# A nanobody interface with a complex I intermediate-associated protein 30 domain

The target is an NADH:ubiquinone oxidoreductase intermediate-associated protein 30 domain-containing protein from Gammaproteobacteria.

Target sequence: MKYILIFLTSICLNTFAMNEWFAYTDNVMGGKSELVAQQNQDVIKLSGTVSTKNNGGFVRLATNPNIASNDIKGIRFLAKGNNEVYDLHVSLKGMKMPPWSFFSKKFSVRDEWSEYQIEFTEFEKYGYSARSFNPKNIRELSFAGYGRDFTVDLELKDIELY

Starting nanobody, numbered sequentially: EVQLVESGGGVVQPGGSLRLSCAASGFVSDKANLYWYRQAAGIERELIAAISGDEYADYVDSVKGRFTISRDNSENTMYLQMNSLRAEDTGLYYCARLRPLRINEIDRSGLIWGQGTLVTVSS

Folding the sequences together gives this model.
């Protein structure tokens, strides 16, 4: 009863989110952060720097999850990195696009693979009035280095919606 | 590699309109964010409009209500409709886009830029 195929069927609903990732930084608004991403099978490696120069302060690995069901409760994943605090960000349809508006949840990364499971109800918004969190309205979901100067060294795998 | 080519720039009087186009010469994901920037003489490029893969558009305050960004994914083309043009809208206009990560490749983050098209608003 160790058939990865059962998980692959569940992952197929979520594979759309995992097959098309975009790496971007505050360069979209004149910032100086840098990010290099490498996807090798199901592991994504992120390296770079977050810089708050020029009113910046983010790097993002982002996807449009195109969730079809309000039964999706959250995101789970494995992460390893440089003992820094990273963010998950979610922007919704009807909100301003990132970088201007998003809900967030921080998570602390260790130097060994650790499991993370975060429900969408744990996300909080800064800078804007709260809205009801309907998973089908998610425009963008991202892993981010955010809000301070630090070195990015983060590996992610087994990213799933549950 | 994808090349982006802007067109539609020109000289107009204040209050006039122009429609800019940005054509891509290769694959552009229908999930990628697309952007318009402008650059006045002596100033760094500034983001003025963005459009998401689901065609949600966002604008800086100085152009909101006057400019409309749109995209046609079947034609690999993005547009900027500029109405009620003002002298301060003069500059080079650039389109830019994200591309998806590619398996087993090293992807440096950043935008792919066009060459720019000049818009001059003068009486």
């Amino acid at each position: 009863m160790k058939y990865i195929l059962i998980f692959l069927t569940s992952i197929c609903l979520n594979t759309f989110a995992m097959n098309e990732w975009f790496a971007y930084t505050d360069n979209v608004m004149g910032g100086k952060s840098e990010l290099v991403a490498q996807q090798n099978q199901d592991v994504i490696k992120l390296s770079g720097t977050v810089s708050t120069k020029n009113n910046g302060g983010f790097v993002r690995l982002a996807t449009n999850p195109n969730i079809a069901s309000n039964d999706i409760k959250g995101i789970r994943f494995l992460a390893k990195g440089n003992n820094e605090v990273y963010d998950l960000h979610v922007s919704l349809k009807g909100m301003k696009m990132p970088p201007w508006s998003f809900f967030s949840k921080k998570f602390s990364v260790r130097d060994e693979w650790s499991e993370y499971q975060i429900e969408f109800t744990e996300f909080e918004k800064y800078g804007y009035s709260a809205r009801s969190f309907n998973p089908k309205n998610i425009r963008e979901l991202s892993f981010a280095g955010y809000g301070r100067d630090f070195t990015v060294d983060l590996e992610l795998k087994d990213i799933e919606l549950y | 590699e994808v090349q982006l080519v802007e067109s539609g720039g020109g000289v107009v009087q204040p209050g006039g309109s122009l429609r800019l186009s940005c054509a891509a010469s290769g694959f552009v994901s229908d999930k990628a964010n697309l952007y318009w920037y402008r650059q006045a003489a002596g100033i760094e490029r500034e983001l003025i409009a963005a459009i998401s893969g689901d065609e949600y558009a966002d604008y800086v305050d100085s152009v909101k209500g006057r400019f409309t960004i749109s995209r046609d994914n079947s034609e690999n083309t993005m547009y900027l409709q500029m109405n009620s043009l003002r002298a301060e809208d003069t500059g080079l206009y650039y389109c830019a886009r994200l591309r998806p990560l590619r398996i087993n490749e090293i992807d440096r983050s950043g935008l792919i830029w066009g060459q720019g098209t000049l818009v001059t608003v003068s009486s």

All structures and outcomes here are computed predictions, untested by experiment.

## CDR3 and its neighbours along the target's strands

The S109Y variant is predicted to be a worse binder than the starting design, our first baseline. In CDR3, Ser109 fits against the target's Ala23, Tyr24 and Leu35, and hydrogen-bonds to the Leu35 backbone through both its main chain and its hydroxyl. Tyrosine touches target Ala23 and Ala37 but loses both bonds, probably because its ring holds the backbones apart. Serine stays.

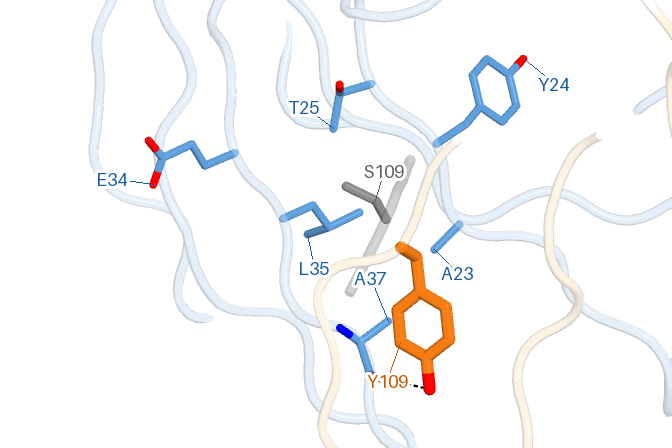
S109Y, with the old side chain in gray, the new one in orange and target residues, including Ala23, Tyr24, Leu35 and Ala37, in blue. Here and below, any dashes link polar atoms that lie close in one sampled model; the text follows the consensus of the predictions, so the two can differ.

Predicted affinity after S52A with P100W is reduced. In CDR2, Ala52 trades serine's contact with target Arg139 for one with Met97. In CDR3, Pro100 rests on the target's Glu20 and Phe22, whereas tryptophan keeps only Glu20. Binder Ser29 also loses its hydrogen bond to Glu20, although salt bridges appear elsewhere. Proline's rigidity may help shape the loop, but the two effects cannot be separated, and the pair is dropped.

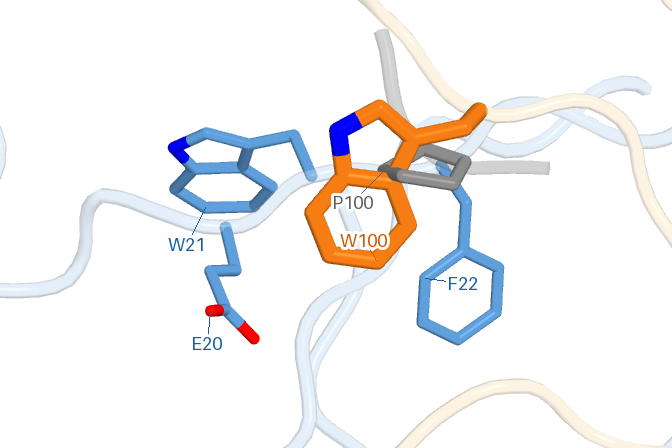
P100W beside target Glu20, Trp21 and Phe22.

S29Y with L101Y is expected to render the nanobody far less potent at binding. In the baseline, Ser29 of CDR1 bonds to target Glu20 and touches Phe22, while Leu101 of CDR3 pairs its backbone with target Trp21 and nestles against Trp21 and Ala37. The variant cannot be placed reliably on the target, so there are no new contacts to interpret. Crowding by either ring is possible, and neither is kept.

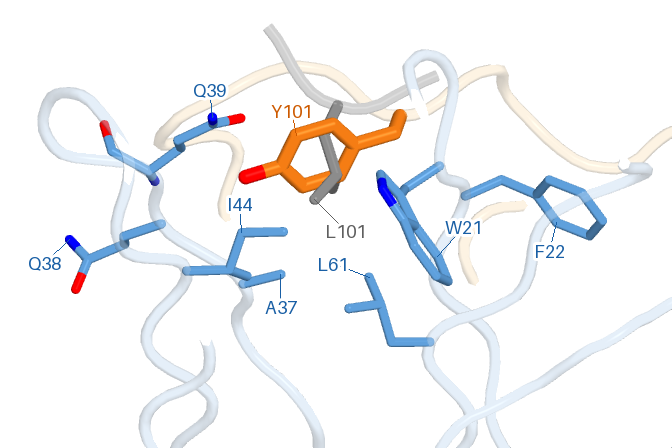
L101Y among target residues including Trp21, Ala37, Gln39 and Leu61.

The S109A variant is modelled as a better binder than the baseline. Alanine gives up the hydroxyl's hydrogen bond but preserves the backbone pairing with target Leu35 and the packing against Ala23, Tyr24 and Leu35. Together with the tyrosine result, this suggests a tight site where a methyl group fits without the cost of burying a polar group. S109A enters the baseline.

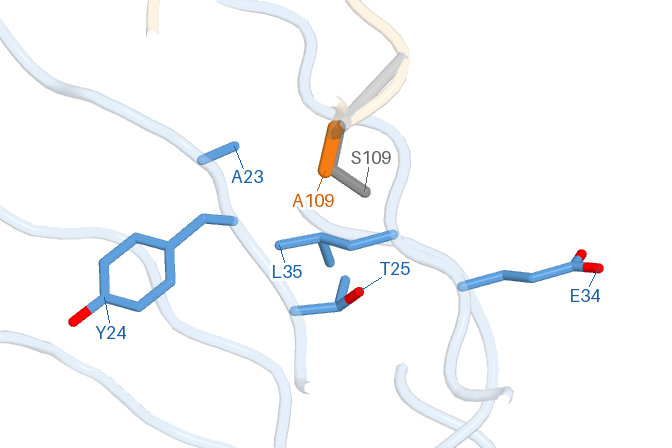
S109A beside target Ala23, Tyr24 and Leu35.

Computed affinity after R102K is essentially unchanged. At this CDR3 position, arginine and lysine both carry a positive charge and only graze target Gln39, so little seems to be at stake. Arg102 remains.

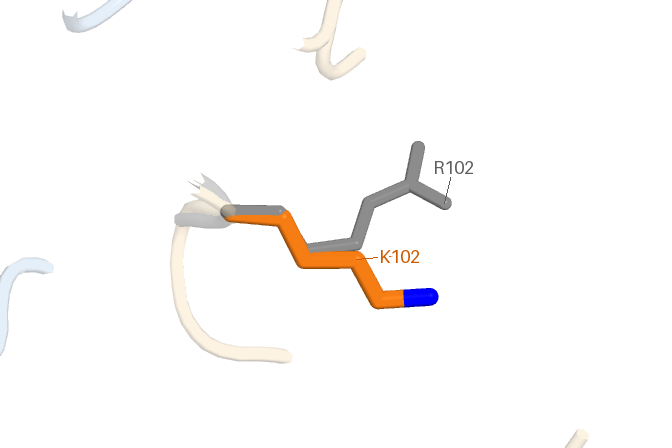
R102K, with no target residue near enough to be drawn.

I103P with D107G is predicted to leave the nanobody about equally potent at binding. Proline loses most of Ile103's contact with target Gln39, which binder Leu101 now touches. Gly107 keeps Asp107's main-chain hydrogen bond with target Ala37, an interaction that needs no side chain. The baseline keeps both original CDR3 residues.

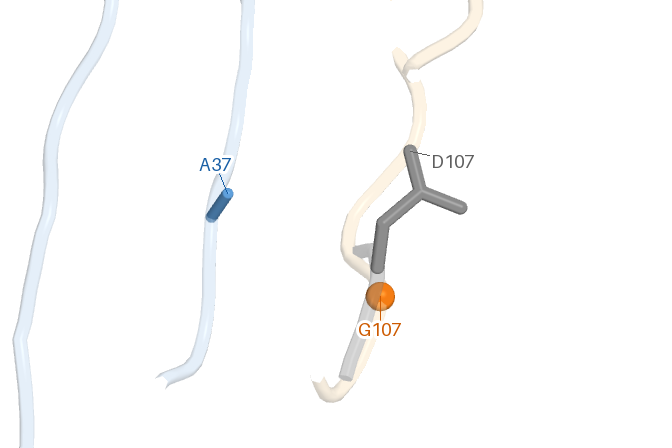
D107G opposite target Ala37.

## The surface around target Phe22 and Val28

The A32L variant is computed to be about as good a binder as the baseline. Both alanine and leucine at this CDR1 position lean on target Phe22. The larger side chain finds no additional partner, and Ala32 stays.

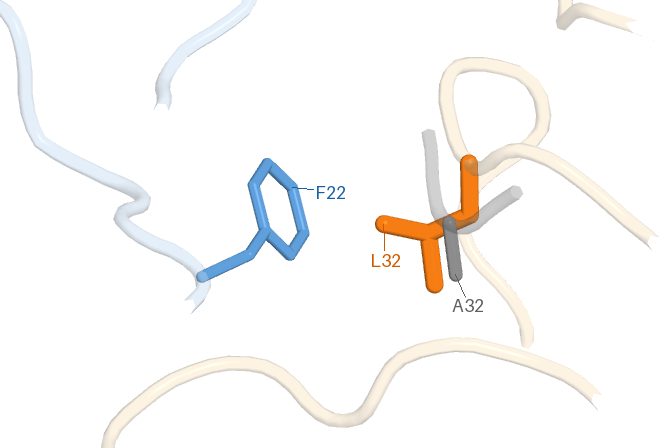
A32L next to target Phe22.

Modelled affinity after L98N with L111S is greatly reduced. In CDR3, Leu98 covers the target's Phe22 and Tyr24, and Leu111 meets Val28. Asn98 still lies against both rings, but Ser111 only brushes target Asn27 and Val28. Contacts shift farther away too, with binder Asp54 moving its salt bridge from target Arg139 to Lys93. Polar groups probably make poor partners for this hydrophobic surface, though each substitution's share is unknown. Both leucines remain.

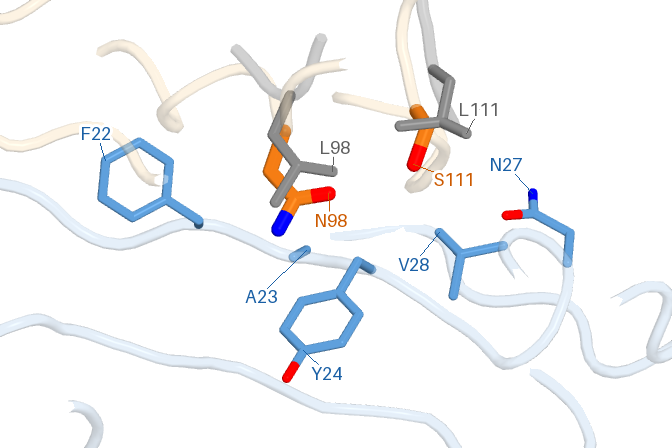
L98N and L111S with target Phe22, Tyr24, Asn27 and Val28.

## CDR2 and the loops near target Arg139

S52A with Y56H is expected to render the nanobody more potent at binding. Ser52 touches the target's Met97 and Arg139, and alanine keeps only Met97. Tyr56 lies against target Gly94, Met95 and Arg139, whereas histidine hydrogen-bonds to the Met95 backbone and contacts Met97 and Arg139. A smaller polar ring may suit this loop, although tyrosine also bonds to Met95 in the starting design. Neither substitution is tested alone, so the credit belongs to the pair, and both join the baseline.

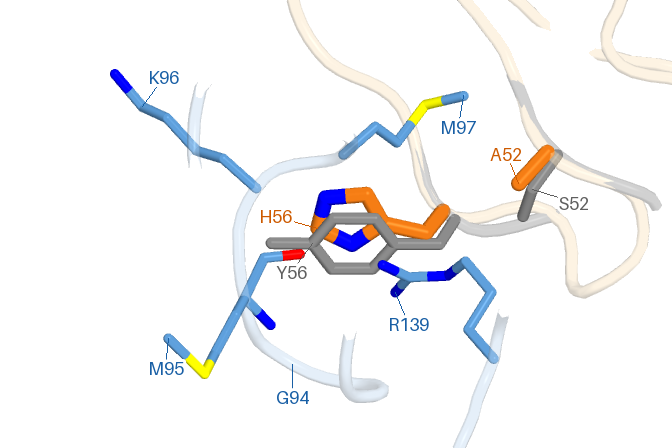
Y56H and S52A beside target Gly94, Met95, Met97 and Arg139.

The variant combining D54A and H56F is predicted to be a worse binder than this baseline. Asp54 forms a salt bridge with target Arg139, while alanine has no lasting contact. Phe56 touches target Lys93, Gly94 and Arg139, but its ring cannot reproduce histidine's hydrogen bond to Met95. CDR1 also loses some packing on target Phe22 and Met97. The missing polar interactions plausibly explain the decline, and the pair is set aside.

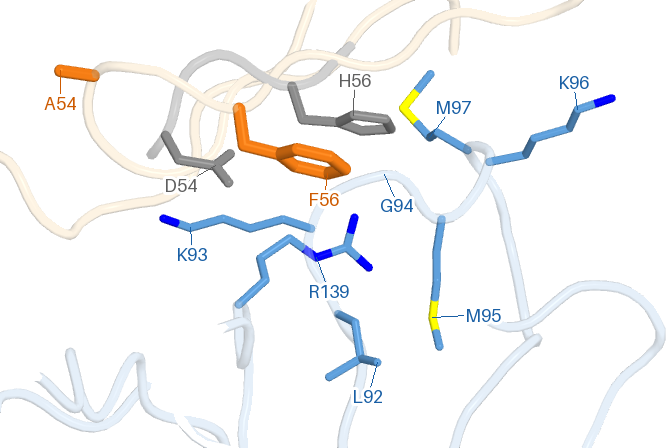
H56F and D54A with target Lys93, Gly94, Met95 and Arg139.

Predicted affinity after G53S is improved. Gly53 has no consistent partner, but serine hydrogen-bonds to target Asn64. Its neighbours adjust: Ala52 gains contact with target Arg139, and Asp54 touches Lys93 and bonds to the Gly94 backbone, while His56 loses its packing on target Met97 and Arg139. The gain probably comes from the new hydroxyl bond, perhaps helped by this settling of the loop. G53S is carried forward.

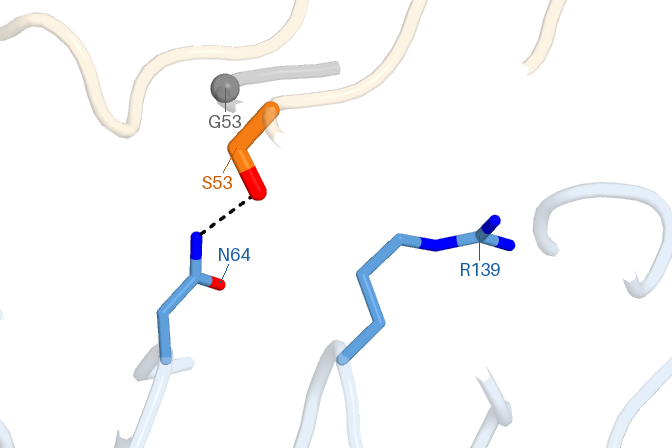
G53S with target Asn64 and Arg139.

## CDR3 and CDR1 across the target's strands

R99Q is modelled as leaving the nanobody about equally potent at binding. In CDR3, both arginine and glutamine merely skim the target's Trp21 and Phe22, so the charge appears dispensable. Some CDR2 contacts with target Lys93 and Gly94 disappear at no evident cost. The baseline is unchanged.

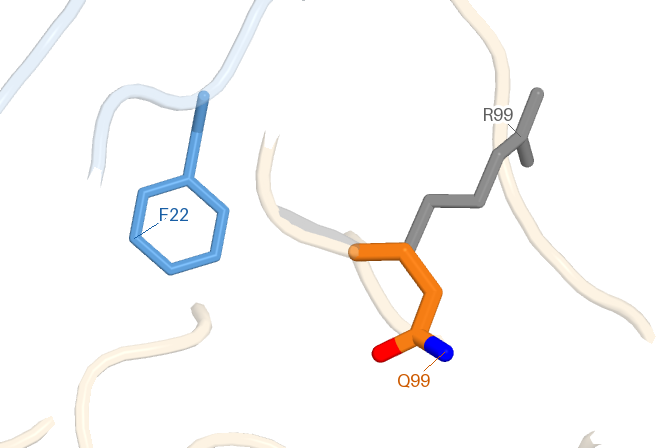
R99Q near target Phe22.

The R99K variant is expected to be about as good a binder as the baseline. Lysine preserves the charge and the same faint contact with target Trp21 and Phe22, again suggesting that this side chain contributes little. Arg99 stays.

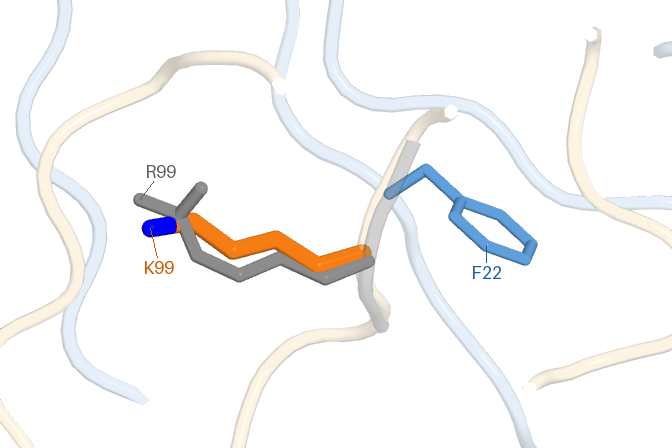
R99K near target Phe22.

Computed affinity after S29T is about the same. Threonine retains serine's hydrogen bond to target Glu20 and its contact with Phe22, as one might expect from another small hydroxyl side chain. Extra packing against Glu20 brings no clear benefit, and Ser29 remains.

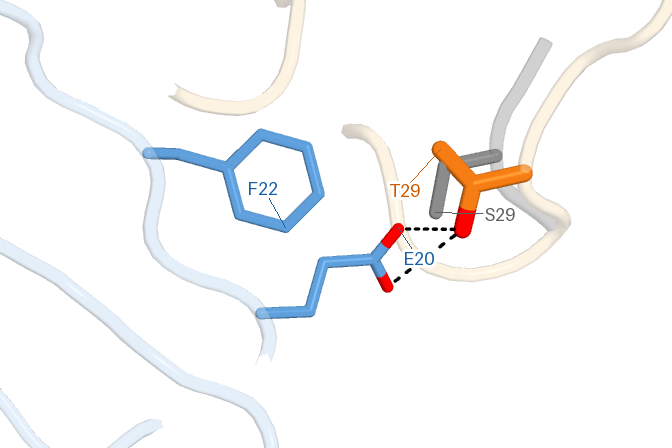
S29T beside target Glu20 and Phe22.

D107E is predicted to leave binding potency much as it is. Glutamate keeps the main-chain bond to target Ala37, and neighbouring binder Arg108 gains a salt bridge with target Glu34 to no clear advantage. Aspartate, glutamate and the earlier glycine all support the Ala37 bond, so the backbone seems to do the work here. Asp107 is retained.

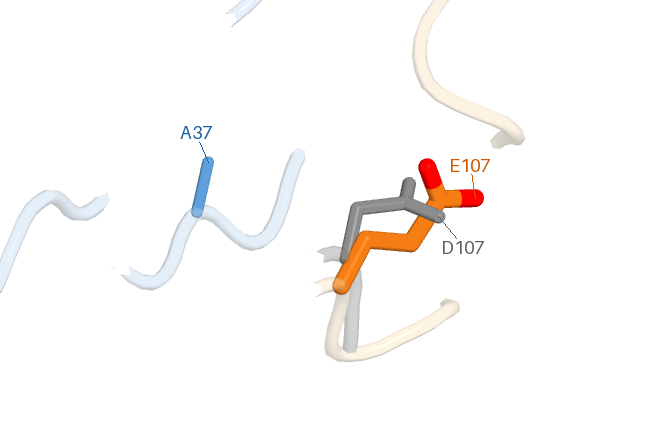
D107E opposite target Ala37.

The I103F variant is modelled as roughly as good a binder as the baseline. Isoleucine rests on target Gln39, and phenylalanine extends that contact to Asn19 and Asn40. These polar partners may offer little reward for a larger hydrophobic group, so more contact need not mean a better design. Ile103 stays.

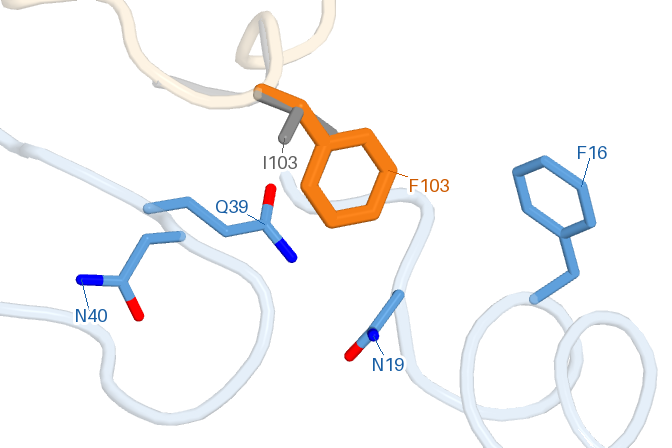
I103F among target Phe16, Asn19, Gln39 and Asn40.

Predicted affinity after L98P is sharply reduced. Leucine's packing on target Phe22 and Tyr24 gives way to a glancing contact with Ala23. Binder Pro100 also loses target Glu20 and Phe22, and binder Ser29 loses Phe22. Proline probably both uncovers the aromatic surface and distorts CDR3 by restricting its backbone. Leu98 is kept.

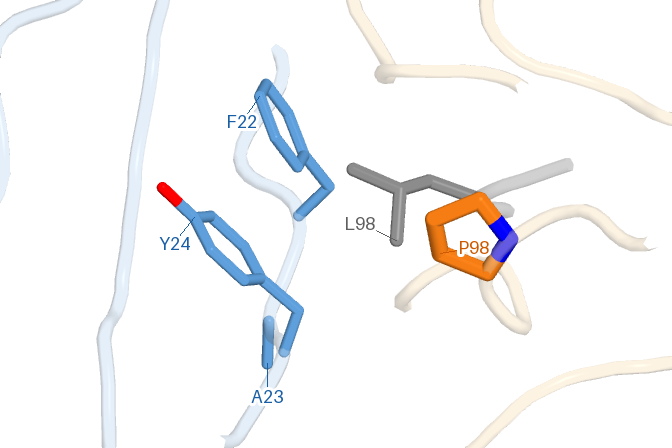
L98P with target Phe22, Ala23 and Tyr24.

## The interface as a whole

The best design in the series carries S52A, G53S, Y56H and S109A. It is predicted to bind far better than the starting design, with a confidently modelled interface.

Final sequence: EVQLVESGGGVVQPGGSLRLSCAASGFVSDKANLYWYRQAAGIERELIAAIASDEHADYVDSVKGRFTISRDNSENTMYLQMNSLRAEDTGLYYCARLRPLRINEIDRAGLIWGQGTLVTVSS

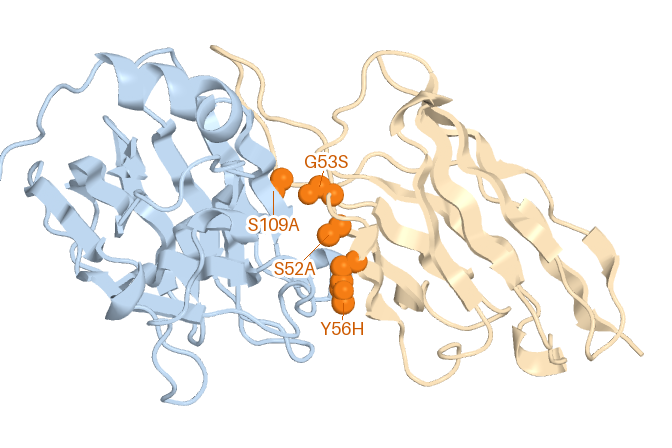
The whole final complex, with the target in pale blue, the binder in pale orange and side chains that differ from the start as orange spheres.

The predictions favor a CDR3 that pairs its backbone with the target's strands, joining binder positions 101, 104, 107 and 109 to target Trp21, Gln39, Ala37 and Leu35, respectively. Position 109 does best with a small nonpolar side chain. The favored designs also keep hydrophobic cover, with binder Leu98 on target Phe22 and Tyr24, Pro100 on Phe22, Leu101 on Trp21 and Leu111 on Val28. Of these four, only Leu98 is tested alone.

In CDR2, the predictions favor compact polar side chains alongside Ala52: Ser53 to bond with target Asn64, acidic Asp54 to meet target Arg139, and His56 to reach the target backbone at Gly94 and Met95. Binder positions 32, 99, 102, 103 and 107 tolerate the substitutions tried without clear gain, as does position 29 with threonine.

The changes to avoid are a bulky ring at binder position 109 and proline at 98. On the less specific evidence of paired substitutions, the predictions also disfavor polar replacements at 98 and 111, large aromatics at 29, 100 and 101, and the removal of polar groups at 54 and 56.